The target was a phage tail protein from Bifidobacterium.

Target sequence: MSDVVSAVVYPGKLNLTAQQFEQIFGWQFSANTRVEATSPIVEWEDKKPTDKKKLFDGKPAYEARGLEAAALDPTTGEHELQVKGVKVRVRQPVSIPRWTAFVPEGNVTVTFSAFNGTLNCSVLVDNLVPVQRPQAK

Starting nanobody, numbered sequentially along the chain: EVKLVESGGGLVQPGGSLRLSCAASGSILNLLIIGWYRQTPGKQRDLVADIIGKFRKSYGDSVKGRFTISRDNTKNTVYLQMNSLKPEDTAVYYCYGVSYDRKAYWGQGTQVTVSS

A model of the two together, with the target as the first chain:
Amino acid sequence: MSDVVSAVVYPGKLNLTAQQFEQIFGWQFSANTRVEATSPIVEWEDKKPTDKKKLFDGKPAYEARGLEAAALDPTTGEHELQVKGVKVRVRQPVSIPRWTAFVPEGNVTVTFSAFNGTLNCSVLVDNLVPVQRPQAK
Amino acid sequence: EVKLVESGGGLVQPGGSLRLSCAASGSILNLLIIGWYRQTPGKQRDLVADIIGKFRKSYGDSVKGRFTISRDNTKNTVYLQMNSLKPEDTAVYYCYGVSYDRKAYWGQGTQVTVSS
């Protein structure tokens, strides 16, 4: 058996706190347009949506379509690296203004799966909170 | 529940250097943002520098290139190295933090005076 292990990506699930997510991944999320996640994700049959909510650990979720993930350069900490192919889902409806970075709050589930030979990643969060500085007092 | 305590302020000549420290009573890893604002009399506080998340640093335009923010997570401390100080850098410098649940925390402030 060789020393090289063929990487086989199985559907995998990481249940993290927001702090663990920051320490392991450190991704922040933003969009260049307003993101509205106001309809629950539904199940699909024969390439058509149904009116049945898709459940994630027994609860519905909302897709924050348009959010892009950015990681910091782990060697310098000075640059953002775009992380492509990441879907962001939230437990509650959200409306997210453009050009503002958001980070998870609460629990974070990161799911990896393979589809048609492509690695897919989704991040399901209890909530997204903006990276906002306090107003001066 | 996070308490922030600044130190290292004082009087310094133009062109000099000073290092500010901010010690946190809780883990600074619980803060989404940690950094520094400054305030001159009669004005609102201005951003000096902060760290957002793991490594994202931001600087106010007037201090970029002269000031460097850093953190030591094992000492629960954030630092502001201030070089090439100018009289306009005279201000009260406040350490501040924002937690993941969006609560803001402020230190008591430390005076920095740059004058001949």
């Amino acid at each position: 058996m060789s020393d090289v292990v063929s990487a086989v990506v199985y559907p995998g699930k990481l249940n993290l706190t927001a702090q663990q997510f920051e320490q392991i991944f450190g991704w922040q999320f933003s969009a260049n347009t307003r993101v509205e996640a106001t309809s629950p994700i539904v199940e699909w049959e024969d390439k058509k949506p149904t009116d049945k909510k898709k459940l994630f650990d027994g609860k519905p979720a909302y897709e924050a379509r348009g959010l892009e993930a950015a990681a910091l350069d782990p060697t310098t900490g000075e640059h953002e690296l775009q992380v492509k192919g990441v879907k962001v889902r939230v437990r509650q409806p959200v409306s997210i203004p453009r050009w503002t970075a958001f980070v998870p709050e609460g629990n974070v589930t990161v799911t990896f799966s393979a589809f048609n030979g492509t690695l897919n990643c989704s991040v399901l969060v209890d909530n997204l909170v903006p990276v906002q500085r306090p107003q001066a007092k | 529940e996070v308490k922030l305590v600044e130190s290292g302020g004082g009087l310094v000549q133009p062109g000099g250097s000073l290092r500010l420290s901010c010690a946190a009573s809780g883990s600074i890893l619980n803060l989404l943002i940690i950094g520094w604002y400054r305030q001159t009399p009669g004005k609102q506080r201005d951003l000096v520098a902060d760290i957002i998340g793991k490594f994202r640093k931001s600087y106010g335009d007037s201090v970029k290139g002269r000031f460097t923010i850093s953190r030591d997570n094992t000492k629960n401390t954030v630092y502001l190295q201030m070089n090439s100080l100018k009289p306009e850098d005279t201000a009260v410098y406040y350490c501040y933090g924002v937690s993941y649940d969006r609560k803001a925390y402020w230190g008591q402030g430390t005076q920095v005076t740059v004058s001949s």

All structures and changes in binding described here were computed predictions, not measurements.

## Design 1: D50G+G53I

The CDR2 edits D50G+G53I weakened the modelled interaction relative to the start. One removed a negative charge, and the other replaced a flexible glycine with a branched side chain. Neither nanobody could be placed reliably on the target, so contacts could not explain the result. Both edits were dropped.

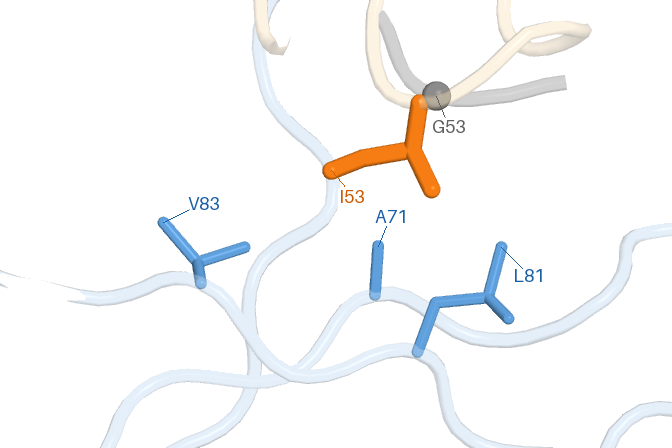
G53I near target A71, L81 and V83, with the old binder laid onto the new pose (old side chain gray, new one orange, target residues blue). Dashes in these pictures mark polar contacts in a single prediction; a bond that most other predictions lack is treated as absent in the text.

## Design 2: K54Y+F55N

With K54Y+F55N, also in CDR2, the modelled interaction got stronger, making this the best design so far. A defined binding position emerged, in which binder Y54 rested against the target's helical E22 and Q23. Binder N55 had no consistent partner, and this comparison could not show which edit had helped.

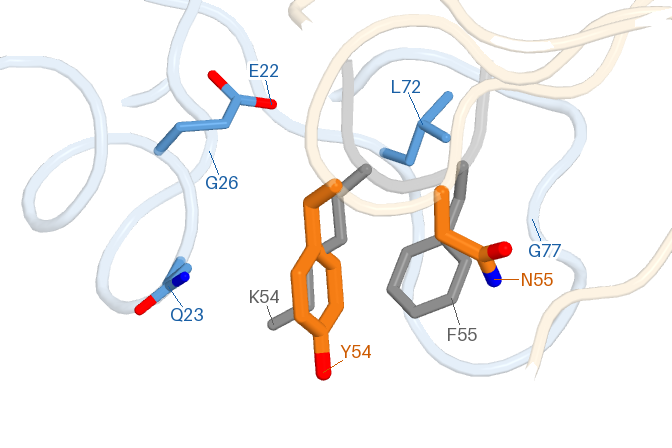
K54Y+F55N with target E22, Q23, G26 and L72.

## Design 3: Y54K

Restoring the lysine with Y54K made the modelled interaction much stronger, and the edit was kept. Where tyrosine had only packed, K54 hydrogen-bonded through its backbone to target E22, bonded to the backbone of target Q23 and still lay against that residue. A slender, flexible side chain probably fitted this helix better than a ring. Binder R45, N55 and Y100 also gained contacts with target A136, L72 and A18, respectively.

The nanobody now differed from the start only by F55N, which isolated that change from an aromatic to a small polar residue as the source of the predicted gain over the start.

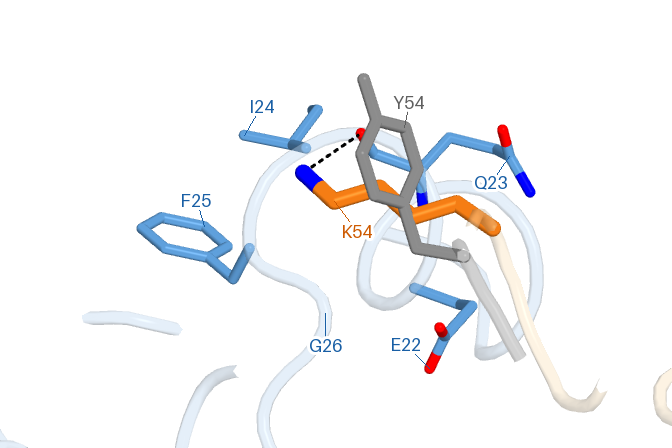
Y54K beside target E22 through G26.

## Design 4: R56K+Y100S

R56K+Y100S sharply weakened the modelled interaction and was discarded. In CDR2, R56 had hydrogen-bonded to the backbones of target G26 and A70, lain against Q28 and L72, and formed a salt bridge with E80. In CDR3, Y100 had covered target A18, Q19 and E22. The edited nanobody had no reliable placement. Lysine kept the charge without arginine's spread of hydrogen-bond donors, and serine lacked the ring, so either loss could have been responsible.

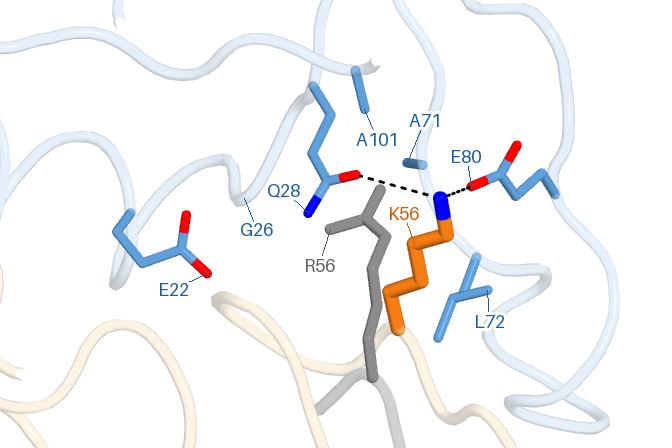
R56K among target G26, Q28, L72 and E80.

## Design 5: V98I+D101Y

The modelled interaction got weaker with the CDR3 edits V98I+D101Y, and Design 3 stayed ahead. Binder I98 met target P134 as valine had, while Y101 pressed against target E105, which aspartate had only grazed. Binder K54 gained a hydrogen bond to the backbone of target I24, but binder R45 and R102 lost target A136 and V129. The added bulk may have shifted the loop at its neighbours' expense.

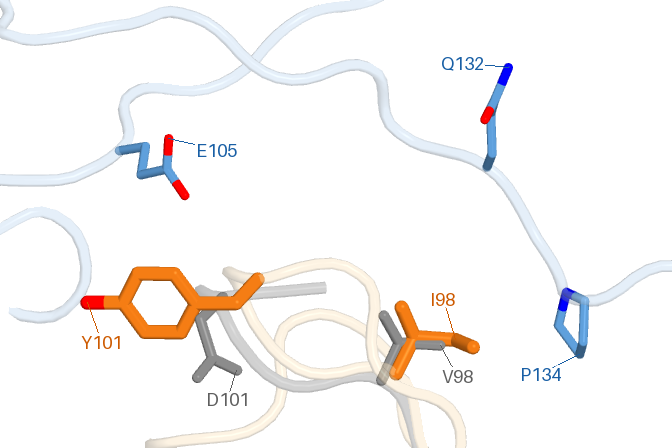
V98I+D101Y with target E105, Q132 and P134.

## Design 6: L29Y+Y100D

L29Y+Y100D left the modelled interaction far weaker and was not kept. L29, in CDR1, had only brushed target Q19 and Q23, whereas binder Y100 had lain along that helix. No dependable arrangement remained after the edits. Trading a ring for a negative charge near target E22 was a plausible cause, although the larger Y29 could also have interfered.

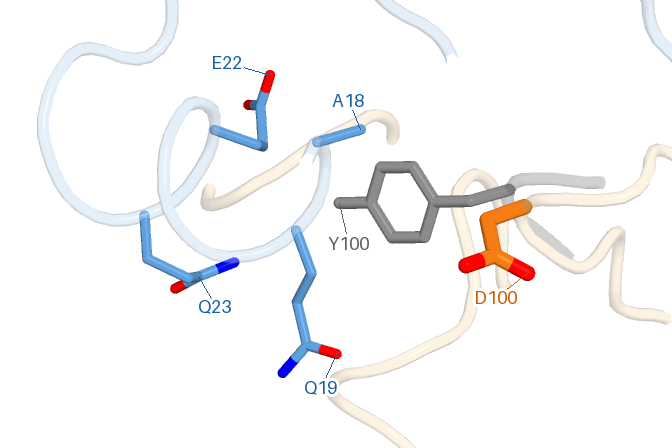
Y100D laid onto the earlier design's pose, beside target A18, Q19, E22 and Q23.

## Design 7: Y100Q+R102M

A large weakening of the modelled interaction followed Y100Q+R102M, so Design 3 remained the best design so far. These CDR3 positions had touched the target's helix and its strand residue V129, respectively, and the variant could not be placed with confidence. Serine, aspartate and glutamine at binder position 100 had now all accompanied this result, suggesting a need for the ring, though none was tested alone.

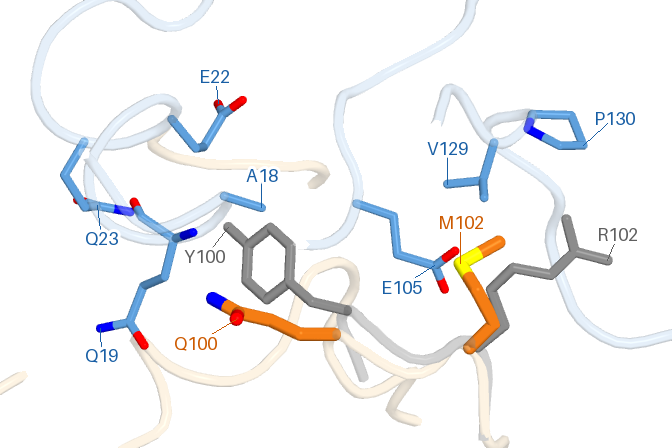
Y100Q+R102M laid onto the earlier design's pose, with target A18, Q19, E22, V129 and P130.

## Design 8: N30G+R102Q

N30G+R102Q strengthened the modelled interaction and became the best design so far. In CDR1, position 30 only skimmed target Q19 before and after. Binder Q102 kept arginine's contact with target V129, and also lay against P130 and hydrogen-bonded to its backbone. Binder L32 gained target V131, binder Y100 exchanged target E22 for V103, and binder R45 lost target A136. The shorter, neutral amide appeared to suit this strand, but its contribution was not separated from that of N30G.

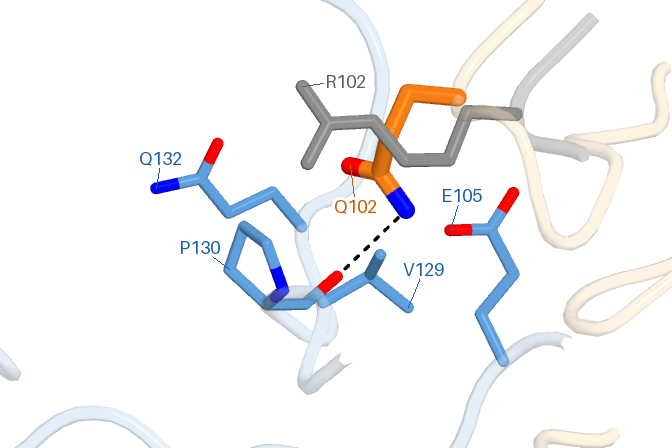
R102Q with target E105, V129, P130 and Q132.

## Design 9: G30I+D101N

After G30I+D101N, the modelled interaction was essentially unchanged, and neither edit was adopted. Binder positions 30 and 101 still made only glancing contact with target Q19 and E105, respectively. Both seemed peripheral enough to tolerate these changes in size and charge.

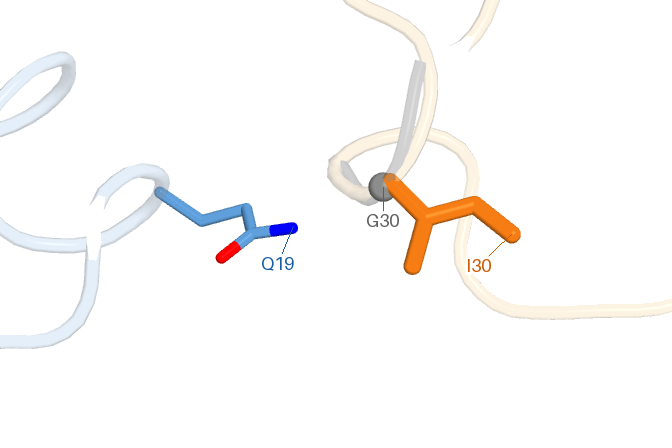
G30I near target Q19.

## Design 10: D101S+A104T

The modelled interaction held about level with D101S+A104T in CDR3, leaving Design 8 in place. Binder S101 stayed at the fringe of target E105. The larger T104 settled against target P134, which alanine had scarcely reached, and binder Y37 gained packing and a hydrogen bond to that proline's backbone. Binder V98 lost its own contact with the proline, so the gains and loss may have cancelled.

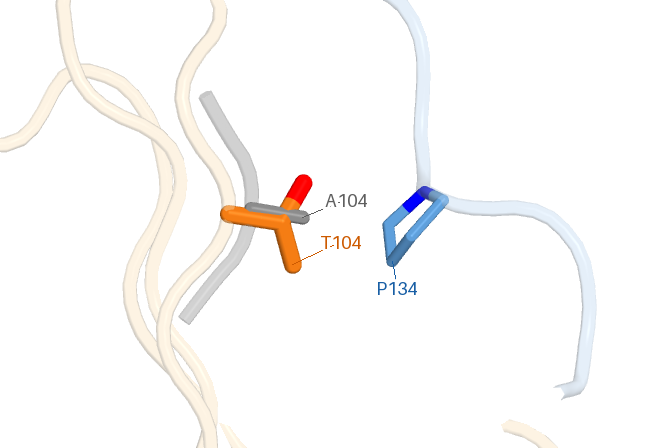
A104T beside target P134.

## Design 11: K57I+Y100F

K57I+Y100F made little difference to the modelled interaction and was not carried forward. Position 57 in CDR2 had no lasting target contact with either side chain. Binder F100 retained target A18 and Q19 and touched E22 in place of V103, suggesting that tyrosine's hydroxyl was dispensable. Other contacts were traded: binder L29 gained target Q19, for example, while binder K54 lost its hydrogen bond to target Q23.

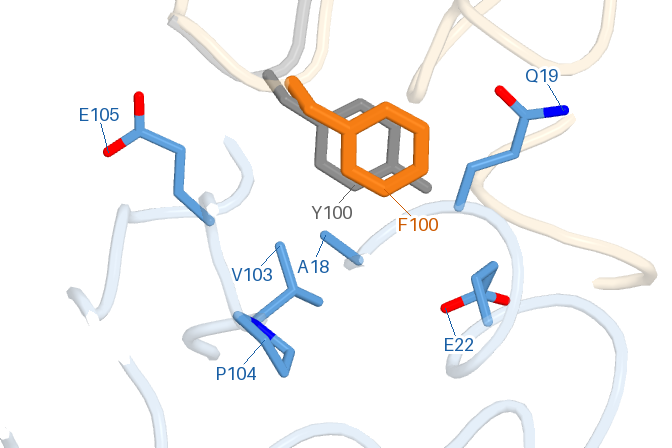
Y100F with target A18, Q19, E22 and V103.

## Design 12: G30R+K54G

With G30R+K54G, the modelled interaction became much weaker, and both edits were dropped. Binder G54 preserved the backbone hydrogen bond to target E22 but lost the packing against E22 and Q23 and the bond to Q23's backbone. Binder N55 also left target L72. Since R30 gave up only a marginal contact with target Q19, removal of the lysine side chain was the likelier cause.

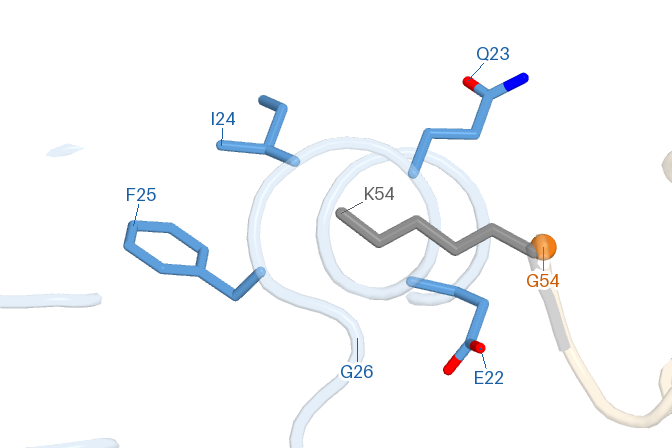
K54G beside target E22 through G26.

## Design 13: R56D+V98S

R56D+V98S greatly weakened the modelled interaction and was set aside. Aspartate put a short, acidic side chain where arginine had paired with target E80 and donated hydrogen bonds to the target's backbone. Serine removed nonpolar surface that had met target P134. Both changes looked chemically unfavorable, but no trustworthy arrangement remained to distinguish their effects.

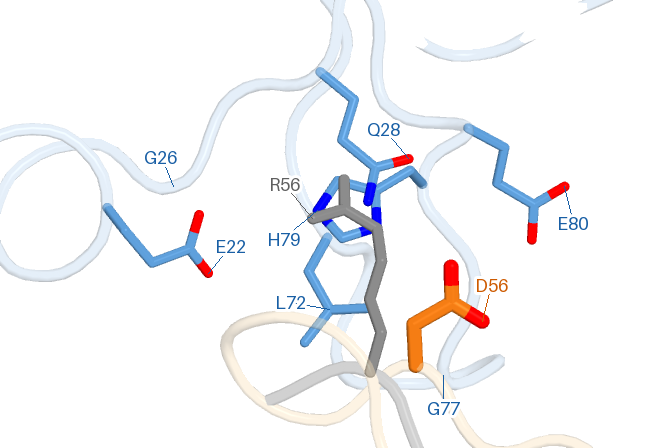
R56D among target G26, Q28, L72 and E80.

## Design 14: Y100F+D101S

Y100F+D101S left the modelled interaction about as strong as in Design 8, which remained the best design so far. Binder F100 again covered target A18, Q19 and E22, and S101 hardly reached target E105, like the aspartate before it. The repeat supported the idea that the ring mattered more than the hydroxyl.

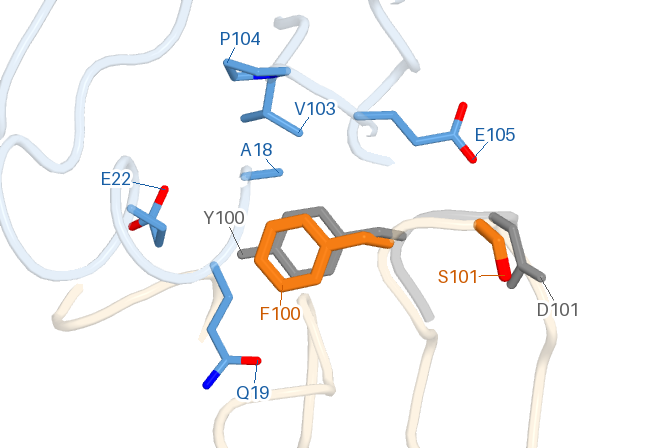
Y100F+D101S with target A18, Q19, E22 and E105.

## Design 15: L29F+G53I

The modelled interaction was far weaker with L29F+G53I, and neither edit was retained. Binder L29 had rested on target Q23, whereas F29 only grazed Q19. Binder I53 pressed into target E22 and V103, where glycine had just skimmed E22. Around it, binder L32, N55 and Y100 lost target V103, L72 and A18, respectively, and Y100 picked up target E105 and V129. The extra bulk may have pushed the loops out of their earlier fit.

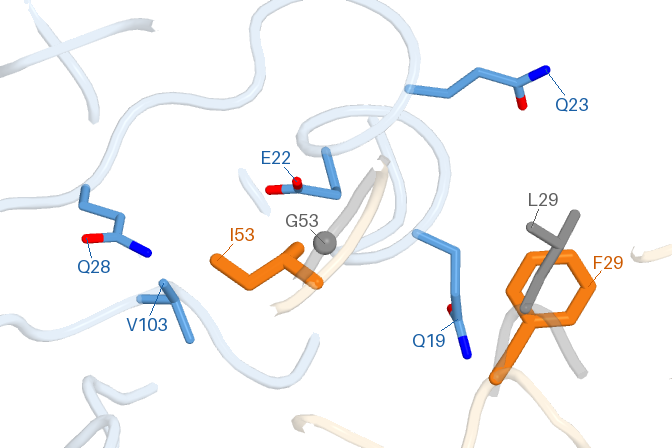
L29F+G53I with target Q19, E22, Q23 and V103.

## Design 16: L29S+R56E

L29S+R56E produced a much weaker modelled interaction and was rejected. Binder S29 lost leucine's packing against target Q23. Binder E56 hydrogen-bonded to target Q28 and H79 and still touched L72, but it lacked arginine's bonds to G26 and A70 and its salt bridge with E80. It also sat near target E78, where like charges probably repelled. Binder L32, N55 and Q102 lost contacts as well.

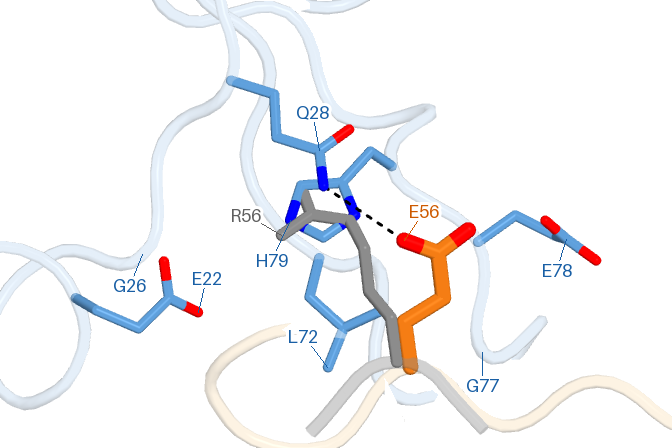
R56E among target Q28, L72, E78 and H79.

## The best design and what the predictions favored

Design 8 was the best overall. It carried N30G+F55N+R102Q, and its modelled interaction was far stronger than that of the start, with a confidently predicted interface.

Final sequence: EVKLVESGGGLVQPGGSLRLSCAASGSILGLLIIGWYRQTPGKQRDLVADIIGKNRKSYGDSVKGRFTISRDNTKNTVYLQMNSLKPEDTAVYYCYGVSYDQKAYWGQGTQVTVSS

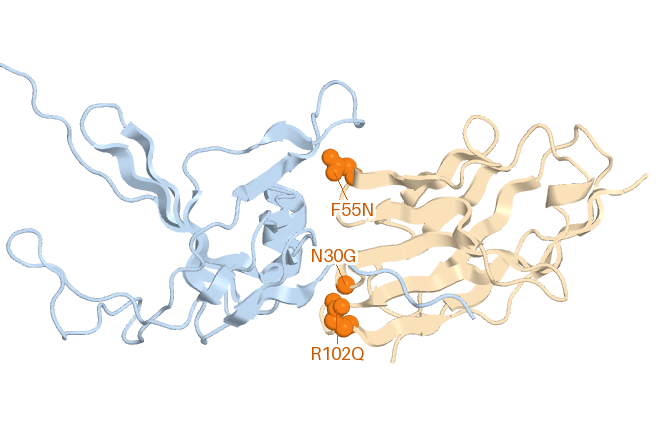
The whole final complex, with the target pale blue, the binder pale orange and the side chains that differ from the start as orange spheres.

In CDR2, the predictions favored lysine at 54 against target E22 and Q23, asparagine over phenylalanine at 55 beside target L72, and arginine at 56 to reach both the target's backbone and E80. In CDR3, they favored tyrosine or phenylalanine at 100 against target A18 and Q19, and probably glutamine at 102 along target V129 and P130. Apart from those at 54 and 55, these preferences rested on paired edits alone.

The rest of the predicted interface was less explored. Binder L32 and I52 gave target V131 nonpolar partners, binder D50 and S58 held target R133 through a salt bridge and a hydrogen bond, and binder Y96, V98 and W106 surrounded target P134.

Binder positions 30, 57, 101 and 104 tolerated some changes, though designs containing R30 or Y101 fared worse. The predictions argued against replacing R56, especially with an acidic residue, removing the side chain at 54 or the ring at 100, and adding bulk at 53. They also favored keeping the medium-sized nonpolar L29 and V98, since every design that altered either had a weaker modelled interaction.